Client: What stands out on this target is a phenylalanine in a helix, beside loops rich in positive charge. The protein is a DUF4258 domain-containing protein from Flavobacteriaceae, and the binder is a nanobody. Here are the two chains, each numbered sequentially from its first residue.

Target: MKYILNYKRSPHFEERLRARHIDPFLVSLCLGKGVAVPKRSQRVEFTLSKECIMNAIRQGYILAGDCLCITSLTVVTKRRMLITVFAKFGDTGIAN

Starting nanobody: QVQLVESGGGLVQAGGSLRLSCAASGSISSNYLMGWYRQAPGKQRELVATIDSGGSTYYADSVKGRFTISRDNAKNTVYLQMNSLKPEDTAVYYCRHGQFVGGDFETYWGQGTQVTVSS

Co-folded model of the target and the binder:
């Protein structure tokens, strides 16, 4: 069983998900099609690239509005627990 | 390979309640995510609520405390109980199903059901 949607959610993950208004379908896509990179302490980082996000929109897996301005999404797991999630957004910041 | 049929929409006065149903048929995985989205005229479709096969739920801030998503696995059906309805809840409500098949994530949409909340 390669991909499981039934991860437990840590309080920190819930806070990040809510605060950043990230669609759970995008989290699920990231767990299924994201690039998995093992880290220390049994953590795994799953990252969706911009190309994967655009391909998913093209194939109808997600709505374009679900991913507005997102250039990558990373979901961090430890065993069967979702630890945190963060997104990078398109360059809106000429910092000045 | 998955078909979704929404039902339960209609006209209701503000403060009222409706219960939407989404019946899934076809090749349903035991490892899934289902949700409700809505689209008001002239607006983009927006997330309302999700539930996964493990029972974890998510709600948009605009509906939290008023709407409840639930499921009946025996019937492959997801429900959206909508209480304390407001005119701004008026929209076409769409069911969405996502599942993993052979390492691929697939997603499907229902045809939509209209909800109209009159003042």
């Amino acid at each position: 069983m390669k991909y499981i949607l039934n991860y437990k959610r840590s309080p920190h993950f819930e806070e990040r998900l809510r605060a950043r208004h990230i669609d759970p379908f995008l989290v699920s896509l990231c767990l299924g099609k994201g690039v998995a990179v093992p880290k220390r302490s049994q953590r795994v980082e799953f990252t969706l690239s911009k190309e994967c996000i655009m391909n998913a929109i093209r194939q109808g897996y997600i709505l374009a509005g679900d991913c507005l301005c997102i250039t990558s999404l990373t979901v961090v797991t430890k065993r069967r627990m979702l630890i945190t999630v963060f997104a990078k957004f398109g360059d809106t910041g000429i910092a000045n | 390979q998955v078909q979704l049929v929404e039902s339960g929409g209609g006209l209701v006065q503000a403060g009222g309640s409706l219960r939407l149903s989404c019946a899934a048929s076809g090749s349903i995985s035991s490892n899934y995510l289902m949700g409700w989205y809505r689209q008001a005229p002239g607006k983009q479709r927006e997330l309302v609520a999700t539930i996964d096969s493990g029972g974890s739920t998510y709600y948009a801030d605009s509906v939290k405390g008023r709407f409840t998503i639930s499921r009946d696995n025996a019937k492959n059906t997801v429900y959206l109980q909508m209480n304390s309805l407001k005119p701004e809840d008026t929209a076409v409500y769409y069911c969405r199903h996502g599942q993993f098949v052979g390492g691929d994530f697939e997603t499907y949409w229902g045809q939509g059901t209209q909800v109209t909340v009159s003042s």

How does the nanobody meet that phenylalanine?

Consultant: It is Phe25, and in the starting model the nanobody surrounds it with Leu33 and Thr50 from the first two binding loops (CDR1 and CDR2), Arg96 and Phe105 from CDR3, and framework Tyr37. Asn31 and Ser53 reach a second region, the target loop around Asn6. The structures and the binding effects are all computed, not measured, and may be wrong.

Client: Start in CDR1, with N31M and L33F made together. Good or bad for binding?

Consultant: Bad, and by a wide margin in the prediction; the starting design stays the reference. Asn31's side chain hydrogen-bonds to the backbone of target Tyr3 and Leu5, while Leu33 packs against Pro24 and Phe25. With both changed, the model finds no dependable placement. Methionine cannot replace asparagine's hydrogen bonds, which may contribute, but the pair doesn't show which substitution does the damage.

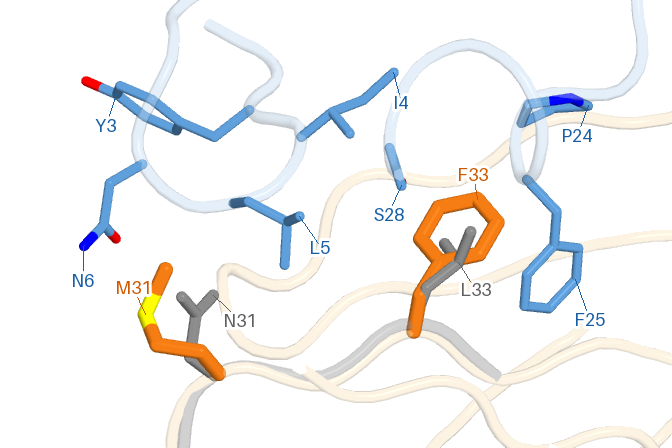
N31M and L33F in close-up, with the old side chains gray, the new ones orange and the target's residues blue, including Leu5, Pro24 and Phe25. Throughout, dashed lines are the polar contacts of just the one model drawn; the text goes by what most predictions agree on, which may be fewer bonds.

Client: Take position 33 alone, then. Comment on whether L33S favours or disfavours binding to the target.

Consultant: It is predicted to disfavour binding, strongly, so leucine stays. Leu33 offers an apolar surface to target Pro24 and Phe25. Serine is smaller and polar, so the likely reason is lost apolar packing. The variant has no reliable predicted pose, so its new contacts can't be read.

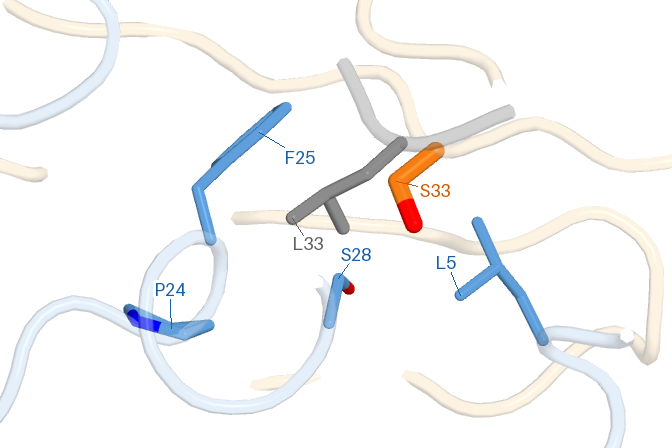
L33S in close-up, beside target Pro24 and Phe25.

Client: Now CDR2. Predict the outcome of S53P on complex formation with the target.

Consultant: Complex formation is predicted to be disfavoured, plainly though not drastically, and the reference is unchanged. Ser53 hydrogen-bonds to target Asn6. Pro53 keeps no lasting contact with the target. Proline's side chain has no hydroxyl to form that bond, which probably accounts for at least part of the loss.

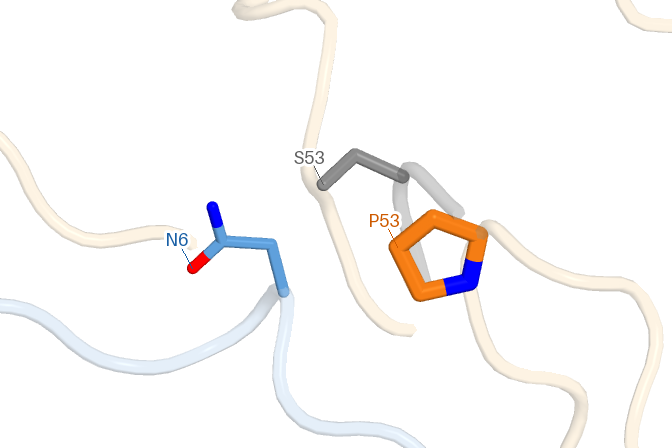
S53P in close-up, beside target Asn6.

Client: Categorise N31I with R96L, one substitution in CDR1 and one in CDR3: affinity-enhancing, affinity-reducing or affinity-neutral?

Consultant: Affinity-reducing, by a large predicted margin; neither is kept. Asn31 is the residue bonded to the target's backbone at Tyr3 and Leu5. Arg96 packs against target Phe25, and its side chain hydrogen-bonds to the backbone of Tyr61. Both replacements are apolar and can't make such bonds, a plausible cause, but the model loses its confident pose and the two effects can't be separated here.

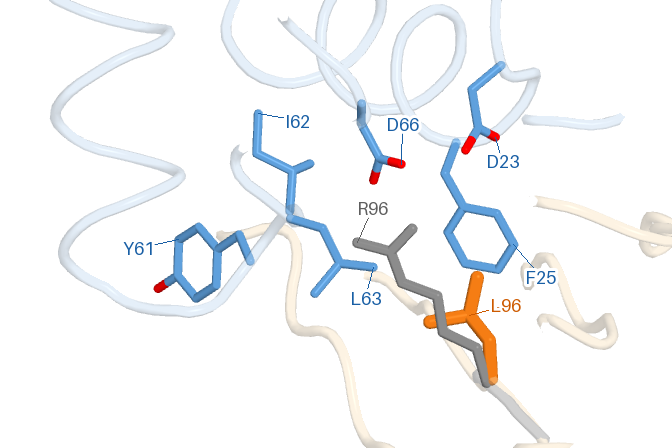
R96L laid onto the earlier design's pose, near target Phe25 and Tyr61.

Client: And R96I by itself: relative to the reference, a tighter or a looser binder of the target?

Consultant: Looser, again by a large predicted margin, so Arg96 remains. This variant isolates the position: losing the arginine is enough to remove any confident pose, with Asn31 intact. Isoleucine is apolar and uncharged, so it can't replace the hydrogen bond to Tyr61's backbone. That is the likeliest reason the contacts offer.

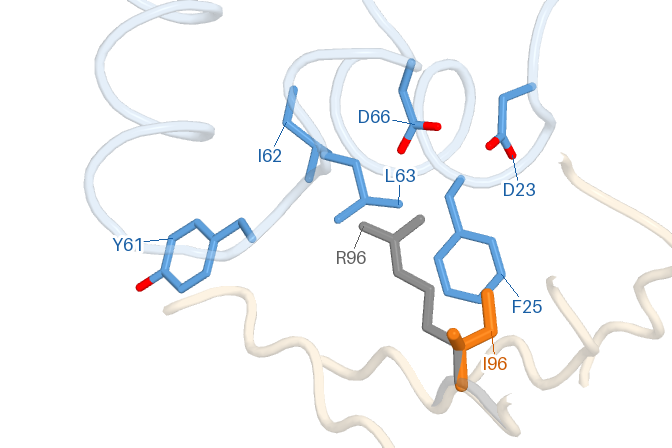
R96I laid onto the earlier design's pose, near target Phe25 and Tyr61.

Client: Asp52 in CDR2 has only slight contact with the target. Is D52K good or bad for binding?

Consultant: Bad, with a large predicted loss, and aspartate stays. Asp52 only grazes target Leu5 and Asn6, so its contacts don't explain so big an effect, and the variant has no trustworthy pose to examine. One tentative inference is charge: lysine puts a positive group near a stretch of target that already carries Lys8 and Arg9.

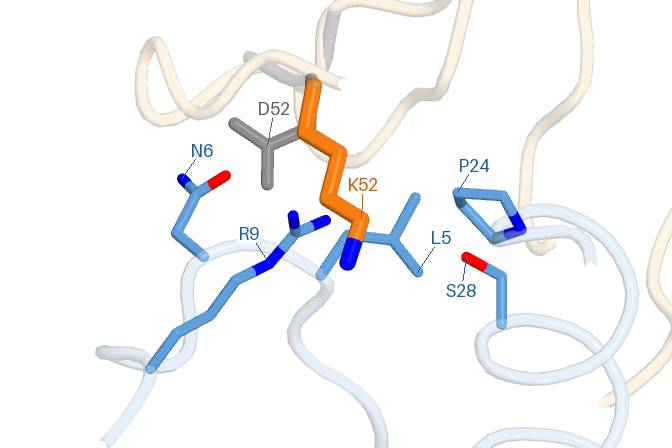
D52K laid onto the earlier design's pose, near target Leu5, Asn6 and Arg9.

Client: Further along CDR2, does S56Y favour or disfavour binding to the target?

Consultant: It is predicted to favour binding, by a plain margin, and S56Y joins the reference. Ser56 makes only marginal contact with target Arg9, whereas Tyr56 packs against it. A broad aromatic ring suits an arginine side chain, which can lie against it, and that probably explains the gain.

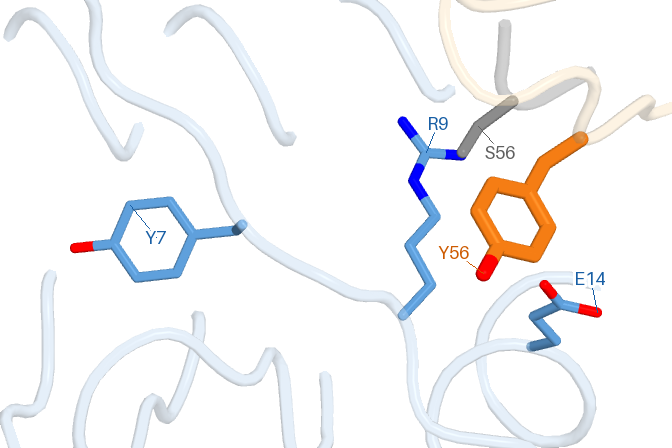
S56Y in close-up, beside target Tyr7, Arg9 and Glu14.

Client: With Tyr56 in place, return to CDR1. What is the predicted outcome of L33I on complex formation with the target?

Consultant: Complex formation is predicted to be essentially unaffected, and the reference keeps Leu33. Ile33 packs against the same target residues, Pro24 and Phe25. Elsewhere, Tyr56 gains packing on Lys8 while Phe100 in CDR3 loses it on Leu31. Leucine and isoleucine are similar in size and both apolar, which fits the small effect.

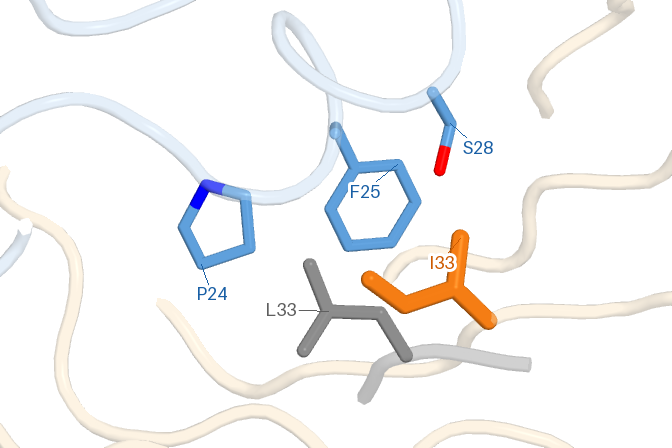
L33I in close-up, beside target Pro24, Phe25 and Ser28.

Client: Categorise T107S, near the end of CDR3: affinity-enhancing, affinity-reducing or affinity-neutral?

Consultant: Affinity-reducing in the prediction, plainly, so threonine stays. Thr107 lightly touches target Phe25, Gly60 and Tyr61; Ser107 keeps only the light touch on Tyr61. Serine lacks threonine's methyl group, so a little lost apolar contact is a reasonable inference, though such faint contacts explain the result only weakly.

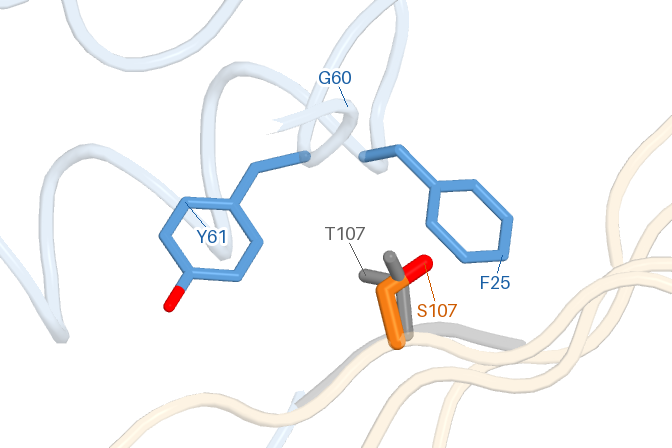
T107S in close-up, beside target Phe25, Gly60 and Tyr61.

Client: Gly54 sits between Ser53 and Tyr56 in CDR2. Relative to the reference, is the G54L variant a tighter or a looser binder of the target?

Consultant: Tighter, by a large predicted margin, and G54L is carried forward with S56Y. Gly54 has no lasting contact in the reference, while Leu54 packs against target Asn6 and Lys8. Around it, Tyr56 also reaches Lys8, the backbone of Thr57 hydrogen-bonds to Arg9, and Phe100 packs on Ile4; Asn31 loses its bond to Leu5's backbone. The likely reason is that leucine supplies a contact surface that glycine, without a side chain, cannot.

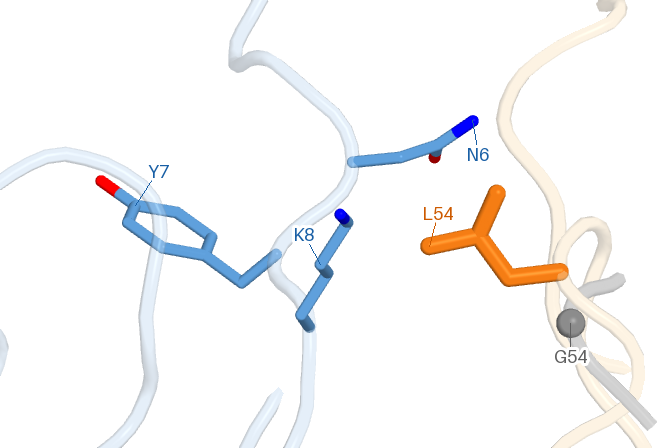
G54L in close-up, beside target Asn6, Tyr7 and Lys8.

Client: T107S again, now that Leu54 is in the reference. Good or bad for binding?

Consultant: Neither good nor bad, by prediction; the variant roughly matches the reference, which keeps Thr107. Threonine now packs on target Phe25, and serine gives that up for a faint touch on Tyr61. The same substitution looks harmful before G54L and neutral after it. The contacts don't explain the difference, so its effect seems to depend on the rest of the interface.

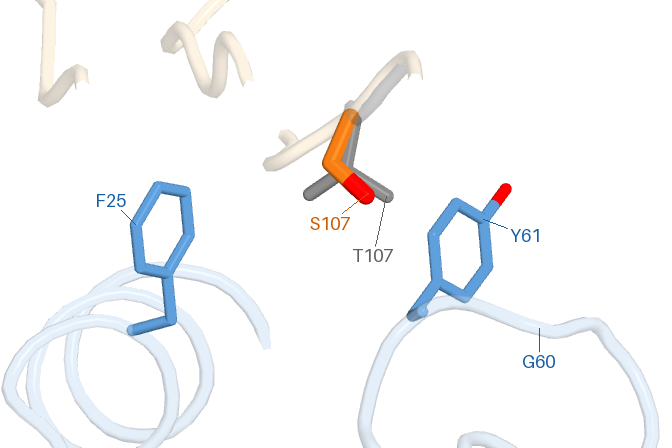
T107S in close-up in the design carrying Leu54, beside target Phe25, Gly60 and Tyr61.

Client: Gly35 lies at the end of CDR1. Does G35W favour or disfavour binding to the target?

Consultant: It is predicted to disfavour binding, strongly, and glycine stays. Gly35 just brushes target Phe25, and the tryptophan variant yields no confident pose. Tryptophan is the bulkiest side chain and glycine has none, so crowding is the probable cause.

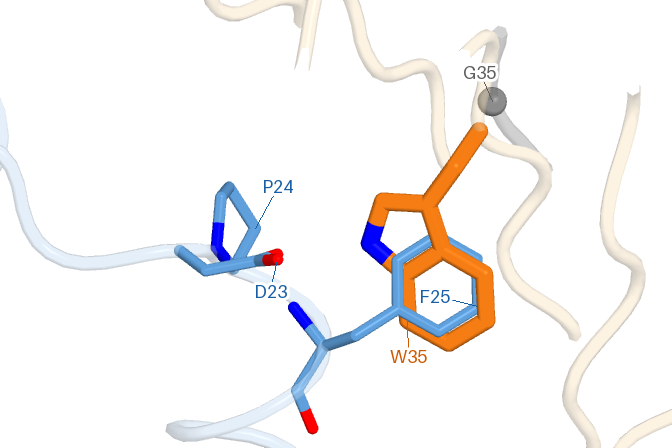
G35W laid onto the earlier design's pose, near target Asp23, Pro24 and Phe25.

Client: Next, L33I together with M34T, neighbours in CDR1. Predict the outcome on complex formation with the target.

Consultant: Complex formation is predicted to be favoured, plainly, and both substitutions enter the reference. Yet the local contacts hardly move: Ile33 still packs on target Pro24 and Phe25, and residue 34 still only grazes Phe25. Elsewhere, Ser30's backbone bonds to Asn6, Asn31's side chain regains Leu5's backbone, and Phe105 packs on Tyr61. Against that, Arg45 loses Leu63, Arg96 loses its bond to Tyr61's backbone, and Asp104 loses its salt bridge with Lys33. L33I alone is neutral in the earlier reference, but M34T is never isolated, so the credit belongs to the pair.

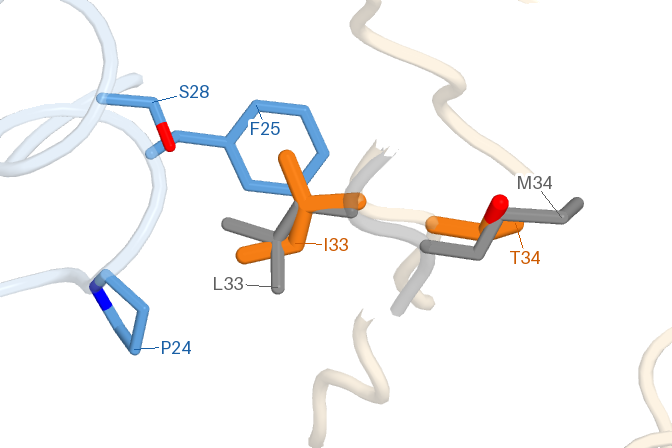
L33I and M34T in close-up, beside target Pro24, Phe25 and Ser28.

Client: Two CDR2 substitutions together, L54R and Y58V. Affinity-enhancing, affinity-reducing or affinity-neutral?

Consultant: Affinity-reducing, with a large predicted loss; Leu54 and Tyr58 stay. Leu54's packing on target Asn6 and Lys8 shrinks to marginal contact with Arg54. Tyr58 packs on Leu17, Arg18 and Pro24, but Val58 only on Pro24. The hydrogen bonds from Ser30 and Ser53 to Asn6 also go, as does Asn31's to Ile4's backbone. Arginine's positive charge near Lys8 is one plausible problem, but the two substitutions can't be told apart.

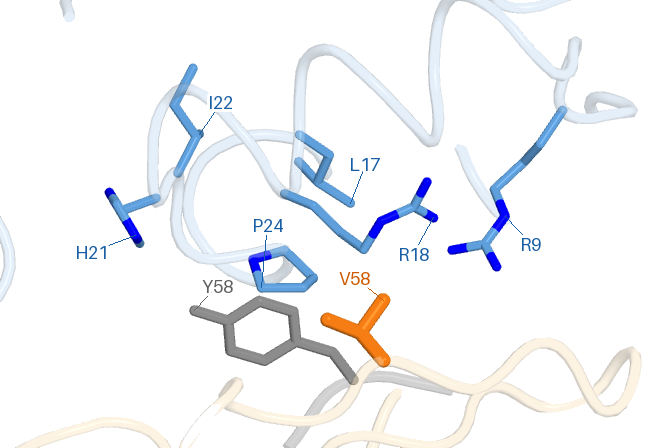
Y58V in close-up, from the variant that also carries L54R, beside target Leu17, Arg18 and Pro24.

Client: Gly102 is in the middle of CDR3. Relative to the reference, is the G102S variant tighter or looser?

Consultant: Neither; its predicted affinity about matches the reference, which keeps glycine. Residue 102 barely meets target Lys2 before or after. Other contacts shift both ways: Arg96 regains its bond to Tyr61's backbone but loses packing on that residue, for example. A small side chain at the edge of the interface would be expected to matter little.

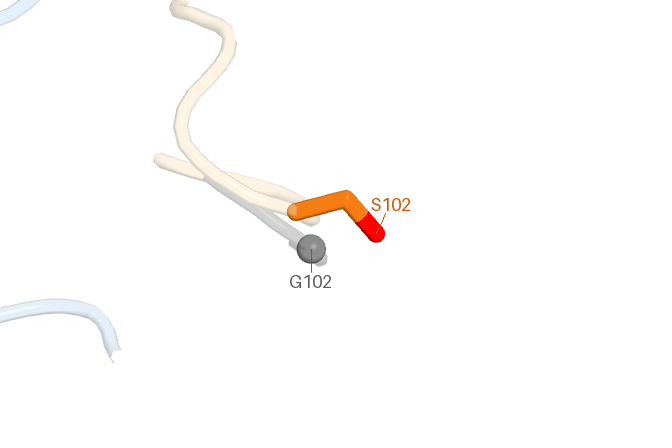
G102S in close-up, with no target residue near enough to be drawn.

Client: Tyr56 could become a larger aromatic. Is Y56W good or bad for binding?

Consultant: Bad, by a large predicted margin, so tyrosine stays. Tyr56 packs on target Lys8 and Arg9, and its side chain hydrogen-bonds to Arg9's backbone. Trp56 keeps only the packing on Arg9. Leu54 also loses Lys8, Thr57 loses its backbone bond to Arg9, and Asn31 loses Leu5's backbone. Tryptophan has no hydroxyl and is bulkier, so it is probably a poor substitute despite being aromatic.

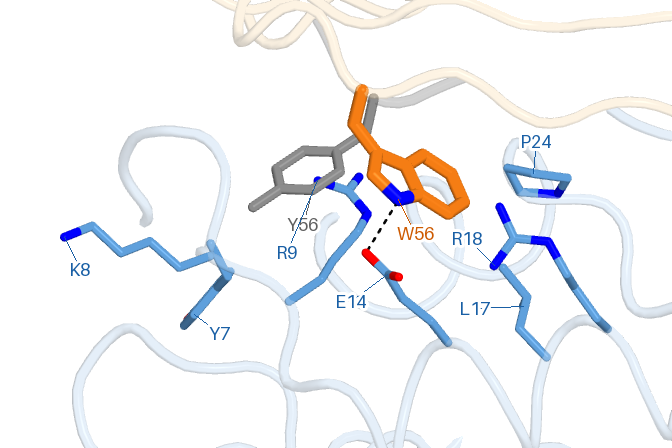
Y56W in close-up, beside target Lys8, Arg9 and Glu14.

Client: And N31S with T50I, in CDR1 and CDR2: do they favour or disfavour binding to the target?

Consultant: They are predicted to disfavour binding, strongly, and neither is kept. Asn31's side chain bonds to the backbone of target Ile4 and Leu5 and packs on Asn6; Thr50 packs on Pro24 and Phe25. The variant has no confident pose. Serine's shorter side chain may not reach as asparagine does, but the fault could equally lie with T50I.

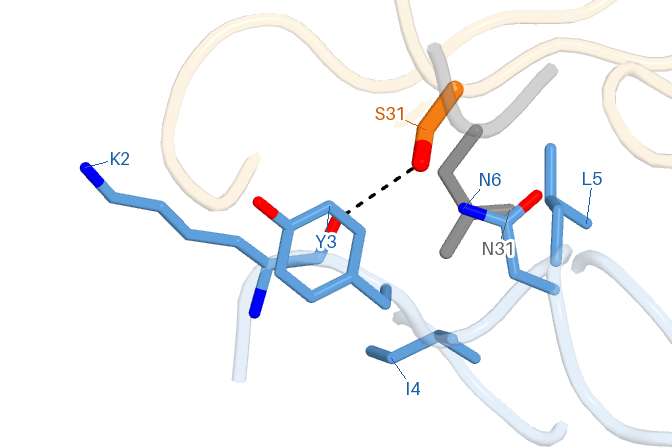
N31S in close-up, from the variant that also carries T50I, beside target Ile4, Leu5 and Asn6.

Client: Which design stands at the end?

Consultant: The reference with L33I, M34T, G54L and S56Y, which is predicted to bind far better than the starting design.

Final nanobody: QVQLVESGGGLVQAGGSLRLSCAASGSISSNYITGWYRQAPGKQRELVATIDSLGYTYYADSVKGRFTISRDNAKNTVYLQMNSLKPEDTAVYYCRHGQFVGGDFETYWGQGTQVTVSS

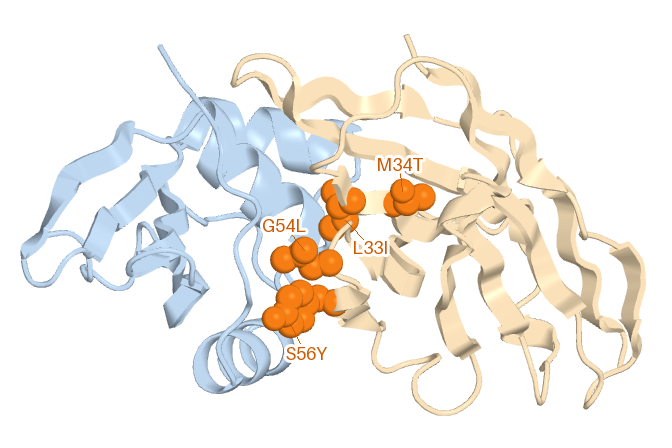
The whole final complex, with the target pale blue, the nanobody pale orange and the side chains that differ from the start shown as orange spheres.

Client: So what does this target want from a binder?

Consultant: Around target Pro24 and Phe25, the predictions favor a mid-sized apolar residue at 33: leucine and isoleucine both serve, while serine fails. Phenylalanine fails only alongside N31M, so it remains in doubt. Phe105 packs here too, but is never varied. Arg96 looks essential, since isoleucine alone undoes the pose, and Gly35 should stay small.

Along the target's loop from Ile4 to Arg9, the predictions favor leucine at 54, serine at 53 and tyrosine at 56, where aromaticity alone isn't enough. Asparagine at 31 is the safe choice, though each of its replacements is tested only with a partner. The same caution covers Tyr58 and Thr50. Thr107 is worth keeping, but its importance varies with its surroundings.

What to avoid is added positive charge facing Lys8 and Arg9: D52K fares badly alone, and L54R does so in company. Lys64 already sits close to the target's Arg18, a like-charge pairing that no variant here tests.